Side-chain choices in a nanobody against a DUF3885 protein

The target is a DUF3885 domain-containing protein from Alphaproteobacteria, and the sequence shown may cover just one domain.

Target sequence: MNQFQDLWARFHEGHRPIGYRLRQGGAANWVRFHSLPESKRYAETDEERGIILRRQNALAAELFASDPCWLVQTHWTTPDGVIDVADQNDPFAATRQFNLEPAFAYVDDEDEDDEDPSSWRVHAGVTRWTDRVFDELLADIAEDRAGFTLWMSEATGSVFAPYDGGVDLFLAEAEQVAALKAKYRQWLSSHASGL

The binder is a 117-residue nanobody, numbered sequentially like the target and not by an antibody scheme.

Starting design: DVQLVESGGGVVQPGGSLRLSCVASGYSVSDFVIGWYRQAPGKEREKVAHIVNDENPHYADSAKGRFTISRDESKNTVYLQMNSLRPEDTAAYYCRAQRKLNGKKYWGQGTLVTVSS

Structure prediction before any mutation:
Amino acid sequence: MNQFQDLWARFHEGHRPIGYRLRQGGAANWVRFHSLPESKRYAETDEERGIILRRQNALAAELFASDPCWLVQTHWTTPDGVIDVADQNDPFAATRQFNLEPAFAYVDDEDEDDEDPSSWRVHAGVTRWTDRVFDELLADIAEDRAGFTLWMSEATGSVFAPYDGGVDLFLAEAEQVAALKAKYRQWLSSHASGL
Amino acid sequence: DVQLVESGGGVVQPGGSLRLSCVASGYSVSDFVIGWYRQAPGKEREKVAHIVNDENPHYADSAKGRFTISRDESKNTVYLQMNSLRPEDTAAYYCRAQRKLNGKKYWGQGTLVTVSS
Repeated sequence: MNQFQDLWARFHEGHRPIGYRLRQGGAANWVRFHSLPESKRYAETDEERGIILRRQNALAAELFASDPCWLVQTHWTTPDGVIDVADQNDPFAATRQFNLEPAFAYVDDEDEDDEDPSSWRVHAGVTRWTDRVFDELLADIAEDRAGFTLWMSEATGSVFAPYDGGVDLFLAEAEQVAALKAKYRQWLSSHASGL
Repeated sequence: DVQLVESGGGVVQPGGSLRLSCVASGYSVSDFVIGWYRQAPGKEREKVAHIVNDENPHYADSAKGRFTISRDESKNTVYLQMNSLRPEDTAAYYCRAQRKLNGKKYWGQGTLVTVSS
């Protein structure tokens, strides 16, 4: 029996464990923070890479505070189950050390492919966020070199979902959204939608 | 943005051969699982073959032994070599690229293959 599948259903029933799917599906208490000034997407210098990691570690600490959380990766496969894990195409290369285990799978046929729908596999493992422990993985995500990755609090279901432009957060309470927006105002988008 | 352009279709007699090409632009073919699909008149679209990397081609039963999928990264192109063609291979053939990291799918416009005497 897979503990993560049960926890995901408890906190996020009806959503897929992918940050943009949570956002587009209307998951509660969403806020987005950008990882570079002026909403720059990709770092060009070591200083900018340092900014990304500093901001993301600070936000993760707010959600997890060294409590148990789940590191989650979701990847698709062809129907015959072959995945190119060689070189830069391996979405699990940077998470291999974290002992993720298969949690559950689903078929997503929202695409127009009526005879060859995508299969998705969710892998998850229990961990704790300590400062800088995930820097290599965060760097890969920021450079669009990793598959869909998120962390979820075991106790509250709060989600930290980094991507190549910033981080989507899904918090347990609306009061947390307001507090983080106030504390990290300079990292918010100037766009009215918050994107 | 990925664009896929197929070529190489045409009319051929049974037992003949054709080579289809799918040229990608915008991204490298190595970032995708690329496949060939076909749709005969009045039938649903079906997979013919796909290629994950040079060591992992895969074929539908109807294609095994007759068709070969391959890619040339230097030309950003995927090929379908079709030998021993039969009238039932008559269809529109479509190239599809699916991004390895996120599963997004892109389709070409198709190329027609007619096998008849």

The target's site includes Trp76 and Trp120, both in strands, and surrounding loops rich in acidic residues such as Asp84, Asp116 and Asp144. The binder meets it with its three variable loops, CDR1 to CDR3, and part of its framework. Every structure and effect described here is a computed prediction, unverified by measurement.

Each design is compared with the baseline, the best design up to that point. Substitutions are always in the binder.

The binder's His58, in CDR2, only grazes the target's Asp80. Is binding preserved in the p.His58Arg variant?

Prediction: Yes, essentially preserved. Arginine forms a salt bridge with Asp80, but on a protein surface such a pair may barely repay the cost of shedding water. The baseline is unchanged.

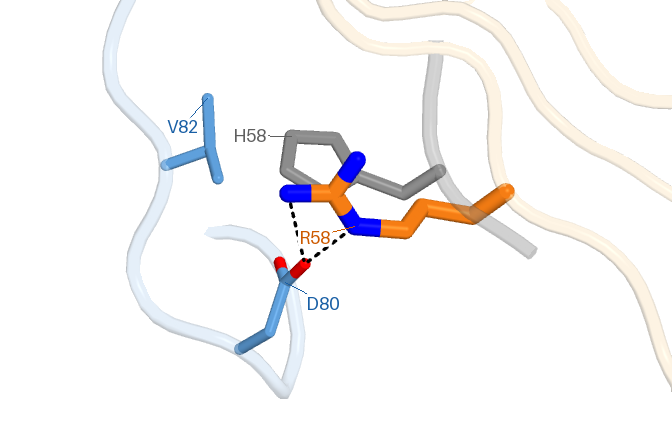
Close-up of p.His58Arg with target Asp80 and Val82, showing the old side chain in gray, the new one in orange and target residues in blue. Throughout, dashed lines are the polar contacts of just the one model drawn; the text goes by what most predictions agree on, which may be fewer bonds.

Glu55, also in CDR2, has no lasting contact with the target. With p.Glu55Asp, is binding tightened or loosened?

Prediction: Seemingly neither. The shorter acid also finds no partner, and the binder's neighboring Asn56 loses its contact with target Val82 at no evident cost. The substitution is not kept.

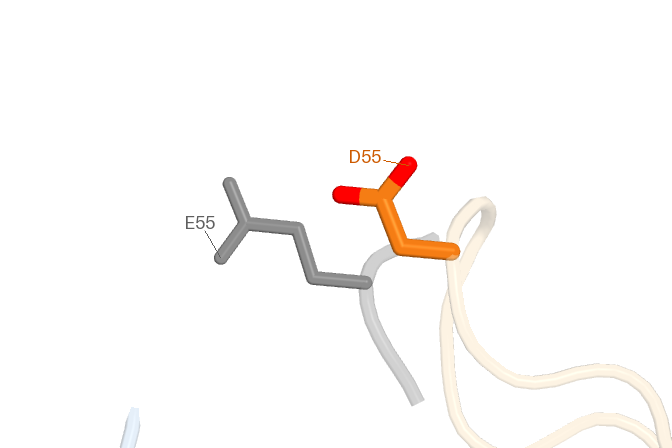
Close-up of p.Glu55Asp, with no target residue near enough to draw.

In CDR3, Arg99 forms a salt bridge with the target's Asp144, while its backbone hydrogen-bonds to target Trp76. Would one anticipate the p.Arg99Asp variant to bind less well than the baseline?

Prediction: Yes, weaker binding is anticipated. The variant cannot be placed reliably on the target. Losing the salt bridge is a likely cause, perhaps compounded by setting one acid against another. Arg99 stays.

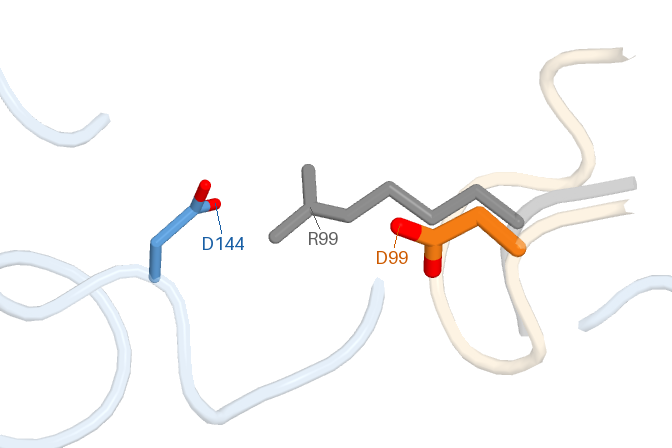
Close-up of p.Arg99Asp with target Asp144.

One design combines p.Val52Ile and p.His58Glu in CDR2 with p.Gln98Gly and p.Asn102Met in CDR3. In the baseline, Val52 rests against target Val82 and Asp84, and His58 brushes Asp80. Gln98 lies against target Trp76 and hydrogen-bonds to Ser118, while Asn102 contacts Phe148. Is binding preserved?

Prediction: No, it is reduced, and the binding geometry becomes uncertain. Glycine removes the side chain that covers Trp76, and glutamate brings a like charge toward Asp80. Either could hurt, but no single substitution can be blamed, and the set is dropped.

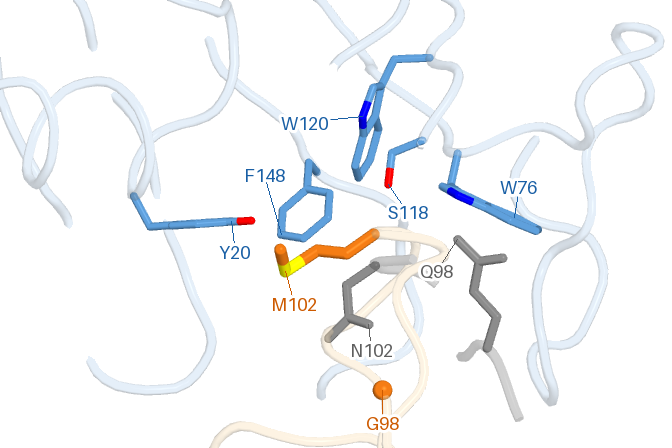
Close-up of p.Asn102Met and p.Gln98Gly with target Tyr20, Trp76, Ser118, Trp120 and Phe148.

Gly103, in CDR3, lightly touches the target's Trp76, Ser118 and Trp120. With p.Gly103Val, is binding tightened or loosened?

Prediction: Loosened, by the look of it, with no dependable placement on the target. The tryptophans might seem to invite a hydrophobic neighbor, but there may be no room, or the loop may need a backbone shape that only glycine adopts easily. Glycine is retained.

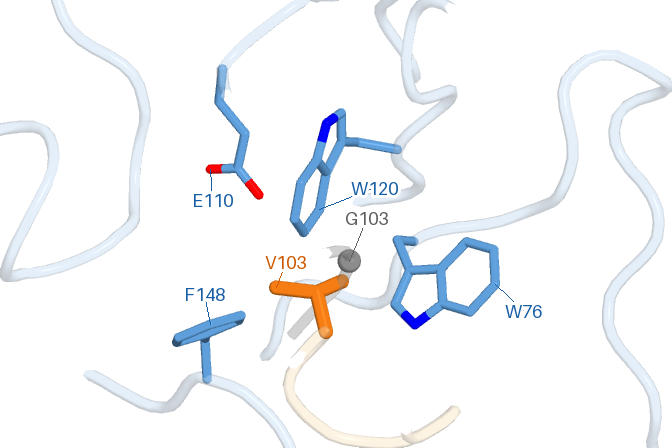
Close-up of p.Gly103Val with target Trp76, Glu110, Trp120 and Phe148.

Isoleucine offers a longer side chain in place of the same glycine beside the target's tryptophans. Would one anticipate the p.Gly103Ile variant to bind less well than the baseline?

Prediction: Yes, weaker binding is expected, and the complex is again poorly defined. Like valine, isoleucine branches next to the backbone, so it could both crowd the site and restrict the loop. It is not kept.

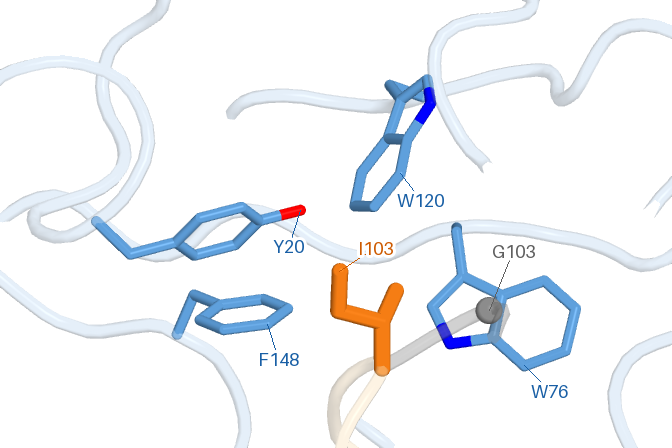
Close-up of p.Gly103Ile with target Tyr20, Trp76, Trp120 and Phe148.

Leucine puts an uncharged side chain in place of Arg99, the binder's partner for target Asp144. Is binding preserved in the p.Arg99Leu variant?

Prediction: No, it is reduced, and no trustworthy arrangement emerges. Leucine cannot repel Asp144, so the loss of arginine's own interaction looks sufficient to do harm. The baseline stands.

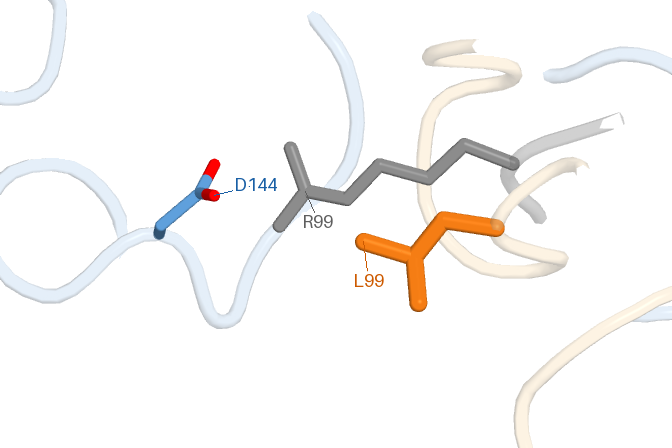
Close-up of p.Arg99Leu with target Asp144.

Isoleucine brings a different nonpolar shape to the position where Arg99 bonds with target Asp144 and Trp76. With p.Arg99Ile, is binding tightened or loosened?

Prediction: Loosened, it appears, with the binder's position again in doubt. The backbone could in principle still bond to Trp76, so the missing charged side chain is the likeliest common cause. Arginine remains.

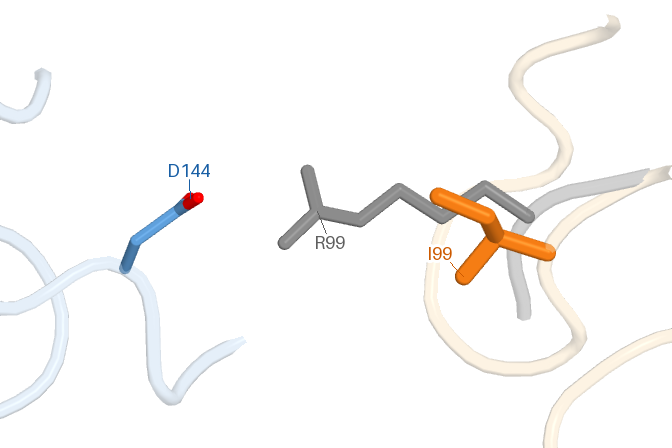
Close-up of p.Arg99Ile with target Asp144.

Another design joins p.Asp31Asn in CDR1 with p.Arg96Thr, p.Arg99Lys and p.Asn102Ile in CDR3. In the baseline, Asp31 skims target Asn89, Arg96 and Arg99 form salt bridges with target Asp116 and Asp144 respectively, and Asn102 lies against Phe148. Would one anticipate this variant to bind less well?

Prediction: Yes, weaker binding is anticipated, without a clear docking position. Threonine gives up a salt bridge, and lysine keeps the charge but lacks arginine's reach and broad hydrogen-bonding head. Whether lysine alone would be tolerated remains open. None of these is carried forward.

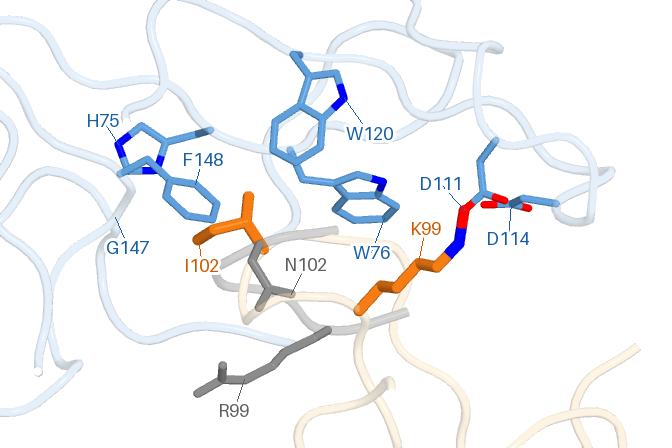
Close-up of p.Asn102Ile and p.Arg99Lys with target His75, Trp76, Asp111, Asp114, Trp120, Gly147 and Phe148.

Leucine branches farther from the backbone than valine or isoleucine. Is binding preserved when p.Gly103Leu replaces the glycine that grazes target Trp76, Ser118 and Trp120?

Prediction: No, it is reduced, and the placement is unreliable. Moving the branch does not help, which suggests a need for small size or glycine's flexibility. Gly103 stays.

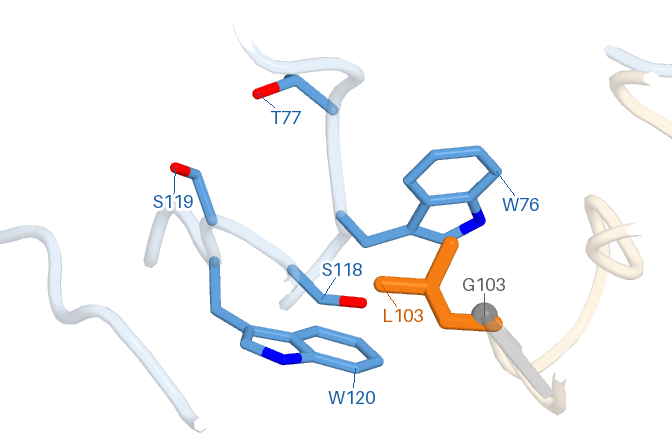
Close-up of p.Gly103Leu, laid onto the earlier design's pose, with target Trp76, Thr77, Ser118, Ser119 and Trp120.

Leu101, in CDR3, nestles against the target's Arg145 and Ala146. With p.Leu101Ile, is binding tightened or loosened?

Prediction: Tightened, by the look of it. Isoleucine keeps the contact with Arg145 and trades Ala146 for Pro91, while the binder's Trp107 gains a hydrogen bond to target Asp111. The two side chains are equal in size, so shape probably matters: isoleucine seems better placed to meet the nonpolar proline ring. This design becomes the baseline.

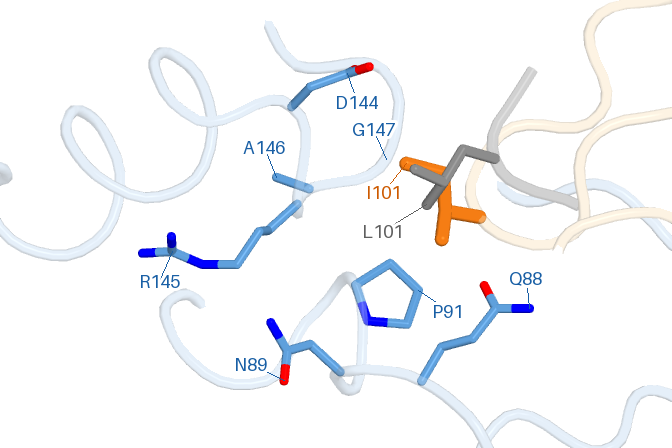
Close-up of p.Leu101Ile with target Gln88, Asn89, Pro91, Asp144, Arg145, Ala146 and Gly147.

Gln98, in CDR3, lies on the target's Trp76 and hydrogen-bonds to Ser118. Would one anticipate the p.Gln98Ile variant to bind less well than the new baseline?

Prediction: No; one would anticipate better binding. Isoleucine still covers Trp76 but gives up the bond to Ser118, and the binder shifts on the target. Its Lys105 gains a salt bridge with target Asp111 and a hydrogen bond to the backbone of Asp116, while Trp107 loses its bond to Asp111. A nonpolar side chain plausibly suits the tryptophan ring better, though the shift may also contribute. The baseline now carries both isoleucines.

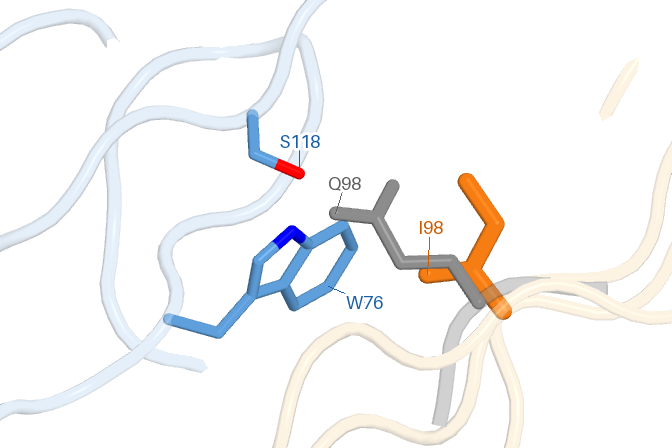
Close-up of p.Gln98Ile with target Trp76 and Ser118.

In this baseline, Glu55 of CDR2 still has no stable partner on the target. Is binding preserved with p.Glu55Asp here?

Prediction: Yes, essentially preserved. Aspartate makes no lasting contact either, so the length of this acid seems to matter little. The baseline keeps glutamate.

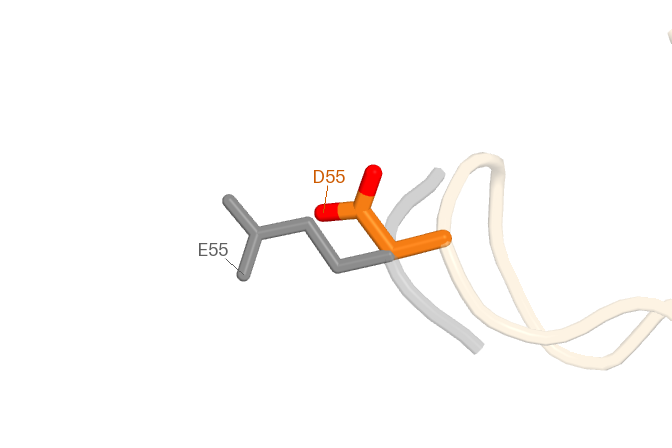
Close-up of p.Glu55Asp, with no target residue within drawing range.

A further design combines p.Ser30Lys and p.Asp31Ser in CDR1 with p.Glu55Asp and p.Pro57Ile in CDR2. In the baseline, Ser30 hydrogen-bonds to target Gln88, Asp31 brushes Gln88 and Asn89, and neither Glu55 nor Pro57 holds a contact. Is binding tightened or loosened?

Prediction: Tightened, and by a large margin. Lys30 lies against target Asp87, and its backbone hydrogen-bonds to Asn89. Ser31 just grazes Asn89, Asp55 and Ile57 remain without partners, and the binder's Asn53 gains contact with target Ala86. Adding a positive charge and removing a negative one may suit this acidic loop, and replacing proline may let CDR2 settle differently. Only p.Glu55Asp has been tried alone, to little effect, so the credit cannot be divided. All four enter the baseline.

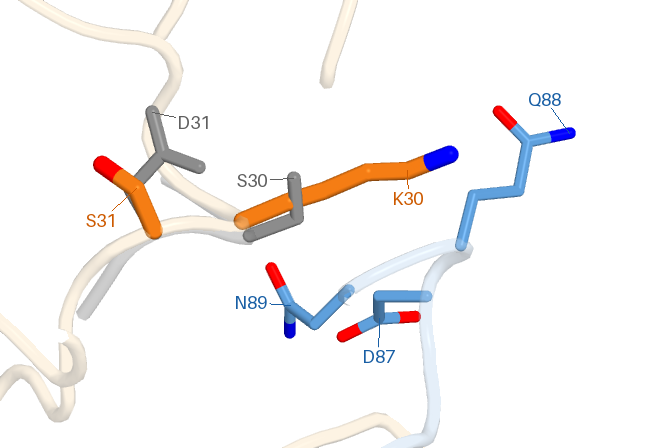
Close-up of p.Ser30Lys and p.Asp31Ser with target Asp87, Gln88 and Asn89.

His50, in CDR2, now sits against the target's Pro79. Would one anticipate the p.His50Gly variant to bind less well than the baseline?

Prediction: Yes, weaker binding is anticipated. Glycine loses the contact with Pro79, and other contacts rearrange. The binder's Tyr27 and Asn56 lose hydrogen bonds to target Asp144 and Asp80 respectively, and Asn102 leaves Phe148. In exchange, Asn102 bonds to target Asp144, Lys100 meets Asn89, and Ile101 forms a backbone hydrogen bond with Gly147. These gains apparently fall short, suggesting that the histidine ring helps seat the binder. His50 stays.

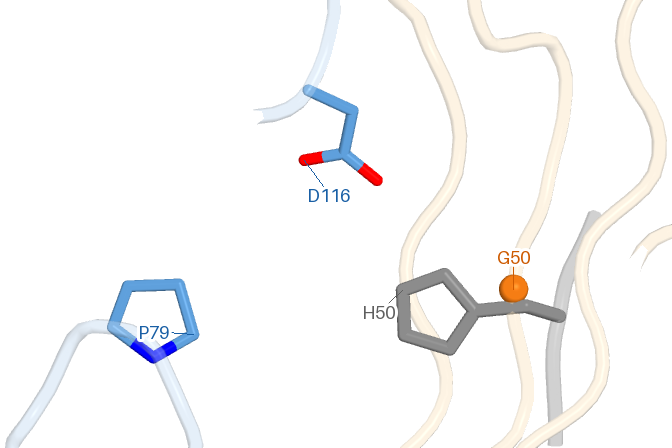
Close-up of p.His50Gly with target Pro79 and Asp116.

The best design overall carries p.Ser30Lys, p.Asp31Ser, p.Glu55Asp, p.Pro57Ile, p.Gln98Ile and p.Leu101Ile. It is predicted to bind far better than the starting design, and its interface is modelled with confidence.

Final design: DVQLVESGGGVVQPGGSLRLSCVASGYSVKSFVIGWYRQAPGKEREKVAHIVNDDNIHYADSAKGRFTISRDESKNTVYLQMNSLRPEDTAAYYCRAIRKINGKKYWGQGTLVTVSS

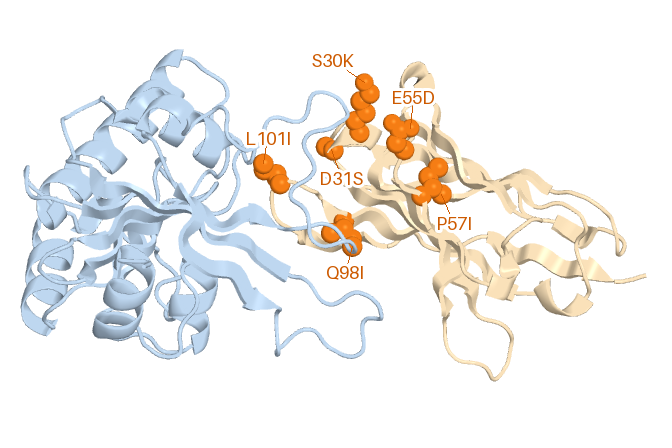
The whole final complex, with the target in pale blue, the binder in pale orange and the side chains that differ from the start as orange spheres.

The predictions favor a binder that fits nonpolar side chains to the target's rings and meets its acids with positive charges. In CDR3, they favor isoleucine at 98 on target Trp76, isoleucine at 101 against Pro91, Ala146 and Gly147, arginine at 99 for Asp144, and glycine at 103. In CDR2 they favor keeping the bulk of His50 against target Pro79. Lys30 and Ser31 by the target's Asp87 loop are favored as part of a set with Asp55 and Ile57.

The final model also pairs binder Lys47 with target Asp116, Arg71 with Asp87, Arg96 with Asp114, Lys100 with Asp84 and Asp87, and Lys105 with Asp111 and Asp114, although none of these positions is tested alone. Extra positive charge does not always help, since arginine at 58 brings no predicted gain. The predictions argue against acidic or aliphatic side chains at 99, branched hydrophobic ones at 103, and removing the side chain at 50.